A phenylalanine, set in a helix and flanked by other hydrophobic side chains, is the landmark of this site on a polyketide cyclase from Sphingomonas. The starting design, a 77-residue helical minibinder, lies across it and reaches onto the neighboring loops.

Target sequence: MDTDQPPATPTWYDFRAVGPDFIETAPTRYVVTSTIAAPRQAVWDAFCDPESWPHWFPNVERVVHEGAPGIGMIRKSWVAGCVHDETMVIWDAPHAWGYIINRATQPLAAAQLELTTFDALPDGGTRVTWTLACEPLDGLTFLSADMDFPTFLKAMLDEAMGGLRRYLAGKACTQ

Starting binder sequence: MKKRNYTKEEFKEKLKELLEEAYDNISSRSSFDGVIEFAKEIHPKLLKYVEEVLDRLGDDIEEQKDFLRFLISIVSY

Modelled complex:
């Protein structure tokens, strides 16, 4: 029985494939950081668990993994009406977790790599750094010039870390 | 209205207003006319982007609504 059939022919926008070095070579890069009162391994494990994401990351409806965990794994995510097809290209457990976008149902960029790093803090918490590296489409340059995209990313990351702390404490989204 | 006369906040609020009007009244690609006229005057690159996406979506109302939700989510922050 088909229980999760997407629209018959959604419009997909292909992204140029890039490697991990795109984190350094991309023409545009946004970096935001947050902290969470949880051990680094627990934060890492949640990032790697696709079924956890809707419970803690804002606007995520669903995440599905295809293939073995690690570099080359395909990740599909449903976020605020947009579907993303991603390949993991950075997997340095439990410190670094990153993907490129293969294609999406909205034209986000010509190429995009997102990296999350996790650093243990002396108090037992974790510093989480989200780096979004992209080659933006010309029409989306208003995100950096006329919008405050870094503030948007920071707010999302802070909200996500708050949600993740509650989820890890055994209080998923029901608190 | 000239683009140099818009503050960042004014640009976002006006664009959001036009996007929500289009979403609430979506019936065809002509529902984007307000967004297109605003972008034509203020942001030619946004205009090109919107027109290229609409050309690819054709008459698919549900995909047009998804595109509007995407744009609204961007400008709401």
């Amino acid at each position: 029985m088909d229980t999760d059939q997407p629209p018959a022919t959604p419009t997909w926008y292909d992204f140029r494939a890039v490697g991990p070095d795109f984190i350094e070579t991309a023409p545009t890069r946004y970096v935001v950081t947050s902290t969470i009162a949880a051990p680094r391994q627990a934060v890492w494990d949640a990032f790697c668990d696709p079924e956890s994401w809707p419970h803690w990351f804002p606007n995520v409806e669903r995440v599905v993994h295809e293939g073995a965990p690690g570099i080359g794994m395909i990740r599909k995510s449903w976020v605020a009406g947009c579907v993303h097809d991603e390949t993991m290209v950075i997997w340095d457990a439990p410190h670094a977790w990153g993907y490129i976008i293969n294609r999406a149902t909205q034209p986000l960029a010509a190429a995009q790599l997102e990296l999350t790093t996790f650093d243990a803090l002396p108090d037992g918490g974790t510093r989480v750094t989200w780096t979004l590296a992209c080659e933006p489409l010309d029409g989306l340059t208003f995100l950096s010039a006329d919008m405050d995209f870094p503030t948007f990313l920071k707010a999302m990351l802070d909200e996500a870390m708050g949600g993740l702390r509650r989820y890890l404490a055994g209080k998923a989204c029901t608190q | 209205m000239k683009k140099r006369n818009y503050t960042k906040e004014e640009f976002k609020e006006k664009l959001k207003e036009l996007l929500e009007e289009a979403y609430d009244n979506i019936s065809s690609r002509s529902s984007f006319d307000g967004v297109i006229e605003f972008a034509k005057e203020i942001h030619p690159k946004l205009l090109k982007y919107v027109e290229e996406v609409l050309d690819r979506l054709g008459d698919d109302i549900e995909e047009q609504k998804d595109f509007l939700r995407f744009l609204i989510s961007i400008v709401s922050y």

That phenylalanine is the target's F142. All structures and outcomes here are computed, and none has been tested experimentally. Each mutant carries replacements in the binder and is compared with the reference, the best design so far.

## Mutant 1: H43L+Y49M+V75F

Binder H43, in a loop, rests on target F142. Y49, in helix 3, hydrogen-bonds to the backbone of target P107 and lies against P107, G139 and L140, while V75, in helix 4, touches target M147.

The trio is predicted to weaken binding greatly, and no reliable pose emerges. Methionine has neither tyrosine's ring nor its hydroxyl, a plausible cost, but either of the other replacements could be responsible.

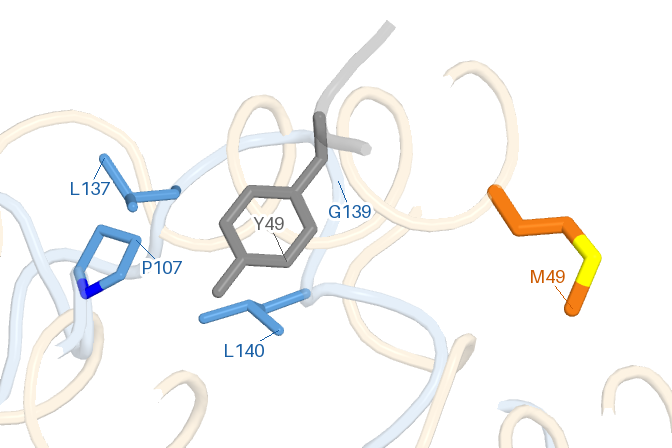
Y49M near target P107, G139 and L140, with the old side chain gray, the new one orange and target residues blue. In every panel, a dashed line is a polar contact in that particular model; a bond that most other predictions lack is treated as absent in the text.

## Mutant 2: E63M+V75L

E63, in helix 4, sits against target P10 and T11 and hydrogen-bonds to both the backbone and side chain of T11. V75 touches target M147.

This pair is predicted to weaken binding, leaving the binder's placement uncertain. Methionine is a poor substitute for a hydrogen-bonding carboxylate, although the larger leucine at 75 may also fit badly.

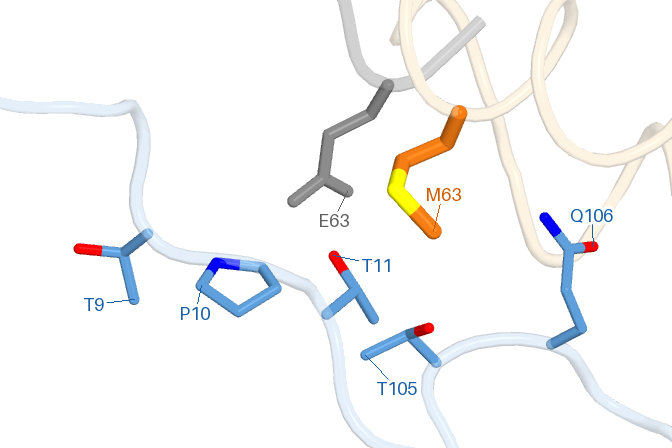
E63M beside target P10 and T11.

## Mutant 3: Y77F

Y77, the binder's last residue, leans on target F152.

Removing its hydroxyl is predicted to strengthen binding, and Y77F enters the reference. F77 touches target M147 and F149 as well as F152, and binder D66 gains a backbone hydrogen bond to target Q106. A wholly nonpolar ring probably settles more easily among these hydrophobic neighbors.

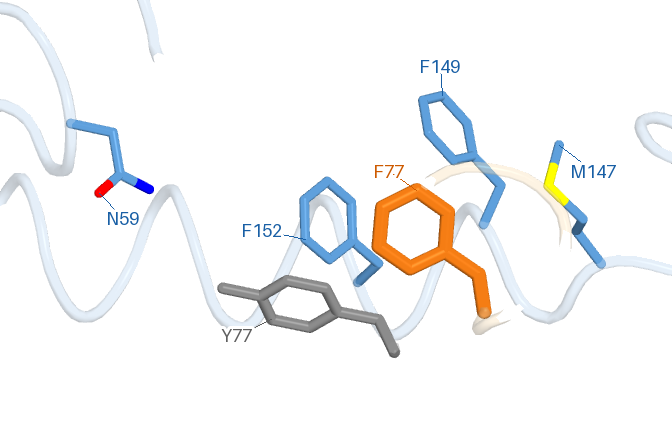
Y77F with target M147, F149 and F152.

## Mutant 4: L46I+F77L

L46, in helix 3, lies on target F142, and F77 contacts target M147, F149 and F152.

Binding is predicted to weaken sharply, with no dependable pose. Both positions stay hydrophobic, so shape may matter: isoleucine branches closer to the backbone than leucine, and leucine lacks phenylalanine's flat face. Their effects cannot be separated here.

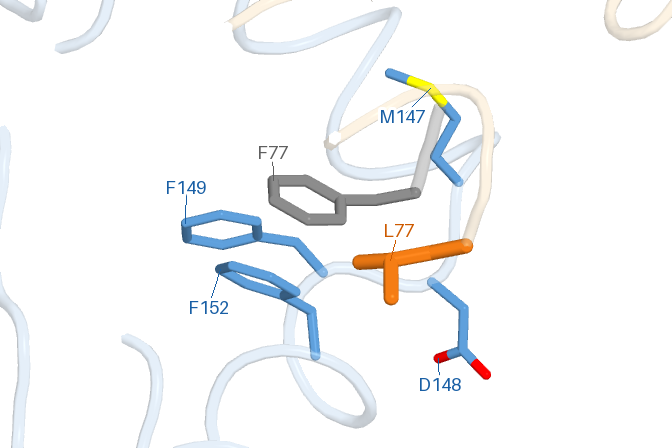
F77L near target M147, F149 and F152.

## Mutant 5: K45S

K45, in helix 3, rests against target D138.

This single replacement is predicted to weaken binding severely, and the binder finds no convincing position. Serine is short and neutral, so it likely forfeits both the reach to D138 and the attraction of a positive charge to that acidic residue.

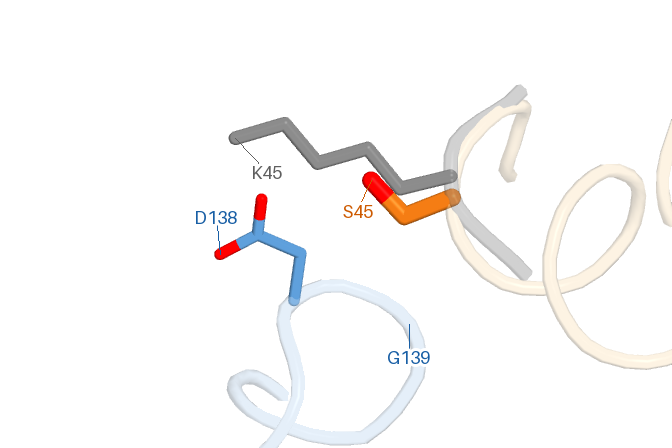
K45S next to target D138 and G139.

## Mutant 6: F67K+F77Y

F67, in helix 4, only grazes target Q106 and P107. F77 sits among target M147, F149 and F152.

Together the replacements are predicted to weaken binding greatly. The pose shifts: K67 lies on Q106, and Y77 touches target F152, A155 and E159, hydrogen-bonding to E159. Binder F11 leaves target F142, and binder K45 leaves target D138. A new hydrogen bond thus need not mean a better design. Restoring the hydroxyl probably explains part of the loss, and K67 may add to it.

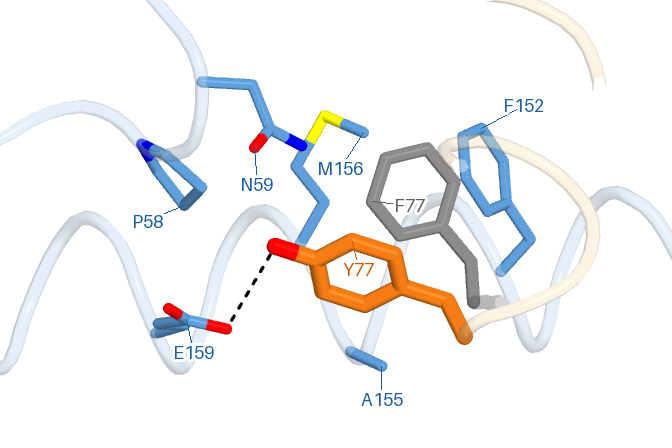
F77Y with target F152, A155, M156 and E159.

## Mutant 7: K45R+R56E

K45 touches target D138, while R56, farther along helix 3, hydrogen-bonds to the backbone of target W12.

A large weakening of binding is predicted, without a trustworthy pose. Arginine keeps the charge at 45 but changes its shape, and glutamate reverses the charge at 56. Either could be disruptive.

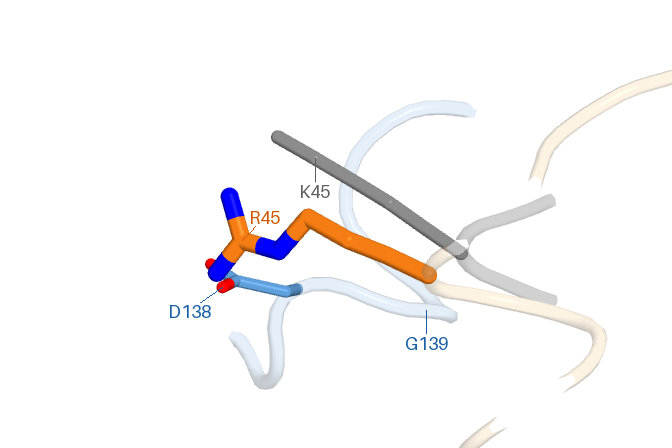
K45R beside target D138 and G139.

## Mutant 8: I42N+Q64Y

Neither I42, in helix 2, nor Q64, in helix 4, makes steady contact with the target.

The pair is predicted to strengthen binding, and both replacements join the reference. The new side chains also lack steady target contacts, but their surroundings adjust. Binder H43 gains a hydrogen bond to target D146, and F77 trades target M147 for P58 and M156. Binder E63 loses its packing on target T11, and D66 its bond to target Q106. The benefit is presumably indirect, perhaps through how the binder's helices sit together.

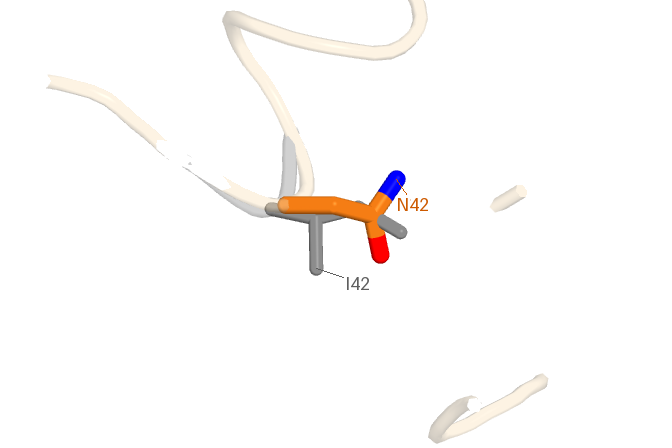
I42N, with no target residue close enough to be drawn.

## Mutant 9: Y23E+R69H+I72L

Y23, in helix 1, brushes target D2. In helix 4, R69 forms a salt bridge with target E61 and lies over A80 and G81, while I72 has no lasting target contact.

These replacements are predicted to weaken binding drastically, and the pose becomes unreliable. Histidine, shorter and mostly uncharged, would struggle to keep the salt bridge. That is a likely cause, though the other two replacements may contribute.

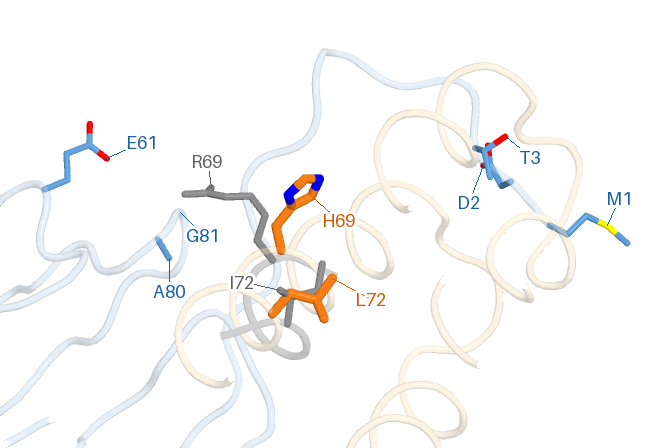
R69H and I72L with target D2, E61, A80 and G81.

## Mutant 10: Y23W+Y49F+F70A

Y23 barely reaches target D2, and Y49 hydrogen-bonds to target P107 while touching G139 and L140. F70, in helix 4, lies on target Q106 and L108 and forms a backbone-to-backbone hydrogen bond with A80.

Here binding is predicted to weaken greatly, and no clear pose is found. F49 lacks the hydroxyl and A70 lacks the ring, so both plausibly loosen the hold on the target's Q106–L108 loop. No single replacement can be assigned the loss.

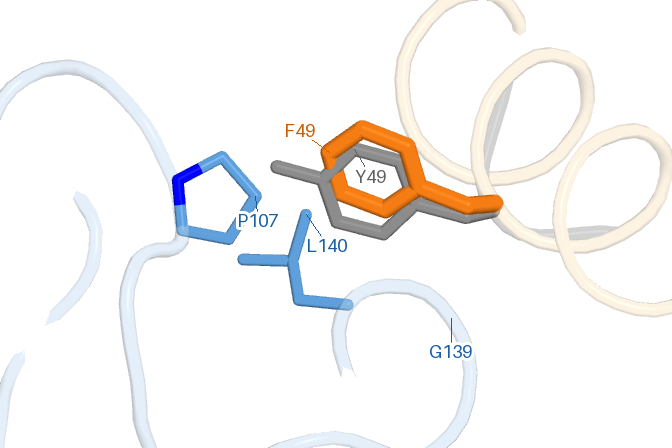
Y49F near target P107, G139 and L140.

## Mutant 11: A39L+L57S+I74L

A39, in helix 2, has no steady target contact. L57, in helix 3, skims target T11, and I74, in helix 4, touches target L143.

The combination is predicted to strengthen binding, so all three are carried forward. L74 rests on target F142 and F152, whereas L39 and S57 make no consistent target contact. Binder R56 loses its contact with target T11 and its hydrogen bond to W12. Leucine's fit against the aromatic rings is an appealing explanation, but it is not tested alone.

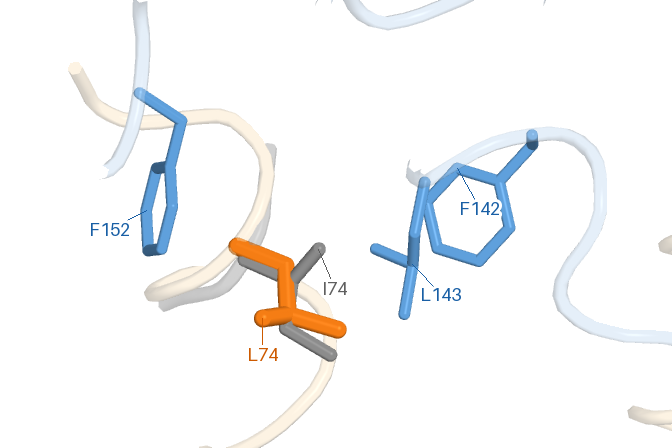
I74L with target F142, L143 and F152.

## Mutant 12: V53Y+R69W

V53, in helix 3, touches target P107. R69 pairs with target E61 and covers A80 and G81.

Introducing both aromatic residues is predicted to weaken binding sharply, with no settled pose. Tryptophan cannot form the salt bridge, and tyrosine may crowd P107. As in mutant 9, the loss of R69 is suspect but comes with another change.

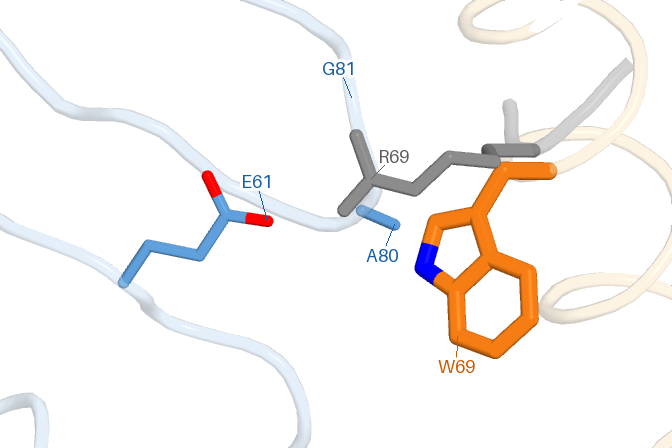
R69W beside target E61, A80 and G81.

## Mutant 13: F67H+L74Y+F77L

F67 grazes target Q106, and L74 lies on target F142 and F152. F77 contacts target P58, F152, A155, M156 and E159.

Binding is predicted to stay about the same, and the reference is kept. H67 hydrogen-bonds to Q106, and binder Y49 switches its hydrogen bond from target P107 to Q106. Y74 keeps both phenylalanine contacts and adds target M147, including a bond to its backbone, while L77 only brushes A155 and E159. Gains at 67 and 74 may offset the loss at 77, which cautions against blaming F77L alone for mutant 4.

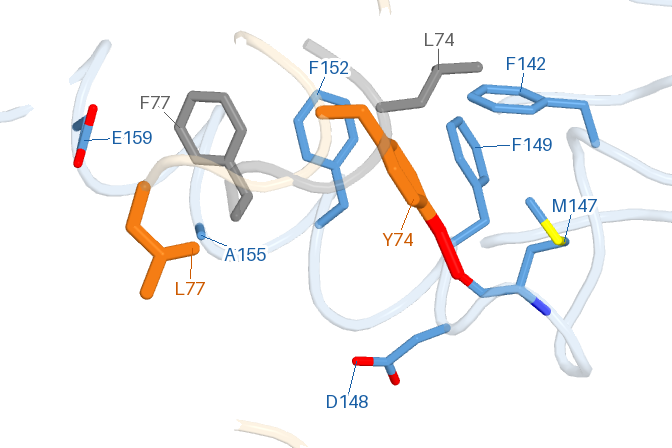
F77L and L74Y among target F142, M147, F152, A155 and E159.

## Mutant 14: V53L+D66E

V53 rests on target P107, and D66, in helix 4, on target G81.

Lengthening both side chains is predicted to weaken binding. Each keeps its partner, while binder F70 gains contact with G81 and binder E63 loses target P10. These small shifts do not clearly explain the result.

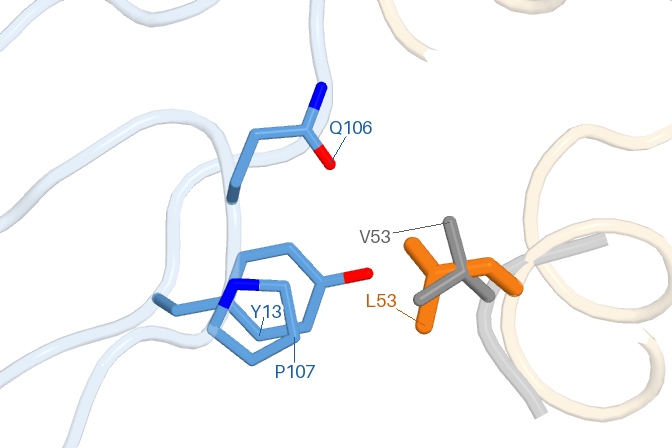
V53L near target Y13, Q106 and P107.

## Mutant 15: R56S

R56 now lies against target Y13.

The replacement is predicted to leave binding essentially unchanged and is not adopted. S56 hydrogen-bonds to Y13, and binder E63 loses its contact with target P10. In this reference, position 56 apparently needs neither length nor positive charge.

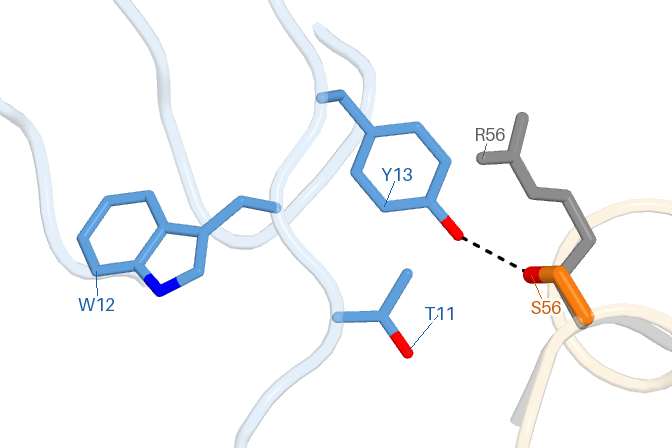
R56S with target T11, W12 and Y13.

## What this target wants

The best design is mutant 11, which carries A39L+I42N+L57S+Q64Y+I74L+Y77F. It has a confidently modelled interface and is predicted to bind far more strongly than the starting design.

Final binder sequence: MKKRNYTKEEFKEKLKELLEEAYDNISSRSSFDGVIEFLKENHPKLLKYVEEVLDRSGDDIEEYKDFLRFLISLVSF

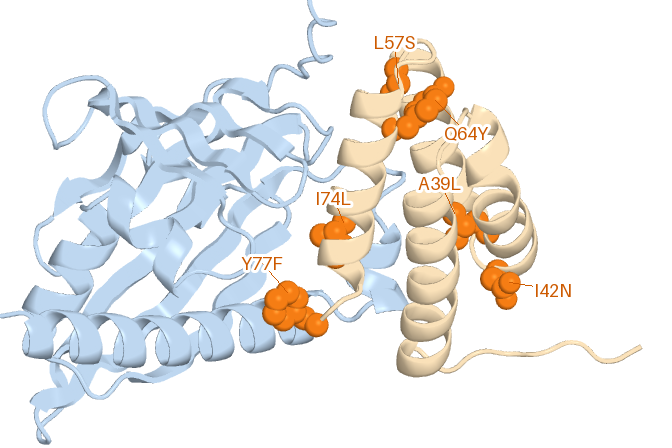
The final complex, with the target pale blue, the binder pale orange and side chains that differ from the start as orange spheres.

The predictions favor hydrophobic side chains against the target's helices: binder L46 and L74 on F142, F11 and V75 on M147, and L74 and F77 on F152. At 77, phenylalanine is preferred to tyrosine. Along the target's Q106–L108 loop, they favor a hydrogen-bonding tyrosine at 49, a compact valine at 53 and a phenylalanine at 70.

The favored polar anchors are binder E63 at target T11 and binder R69 at target E61. Binder K45 also seems worth keeping, since shortening it alone is costly, although it is not among the final design's main contacts. Position 56 accepts serine, and positions without target contacts deserve attention too.

The predictions argue against removing those anchors, enlarging 53 or 75, or stripping the ring from 49 or 70. Most of these warnings come from combined replacements, so they are less certain than the findings for Y77F and K45S.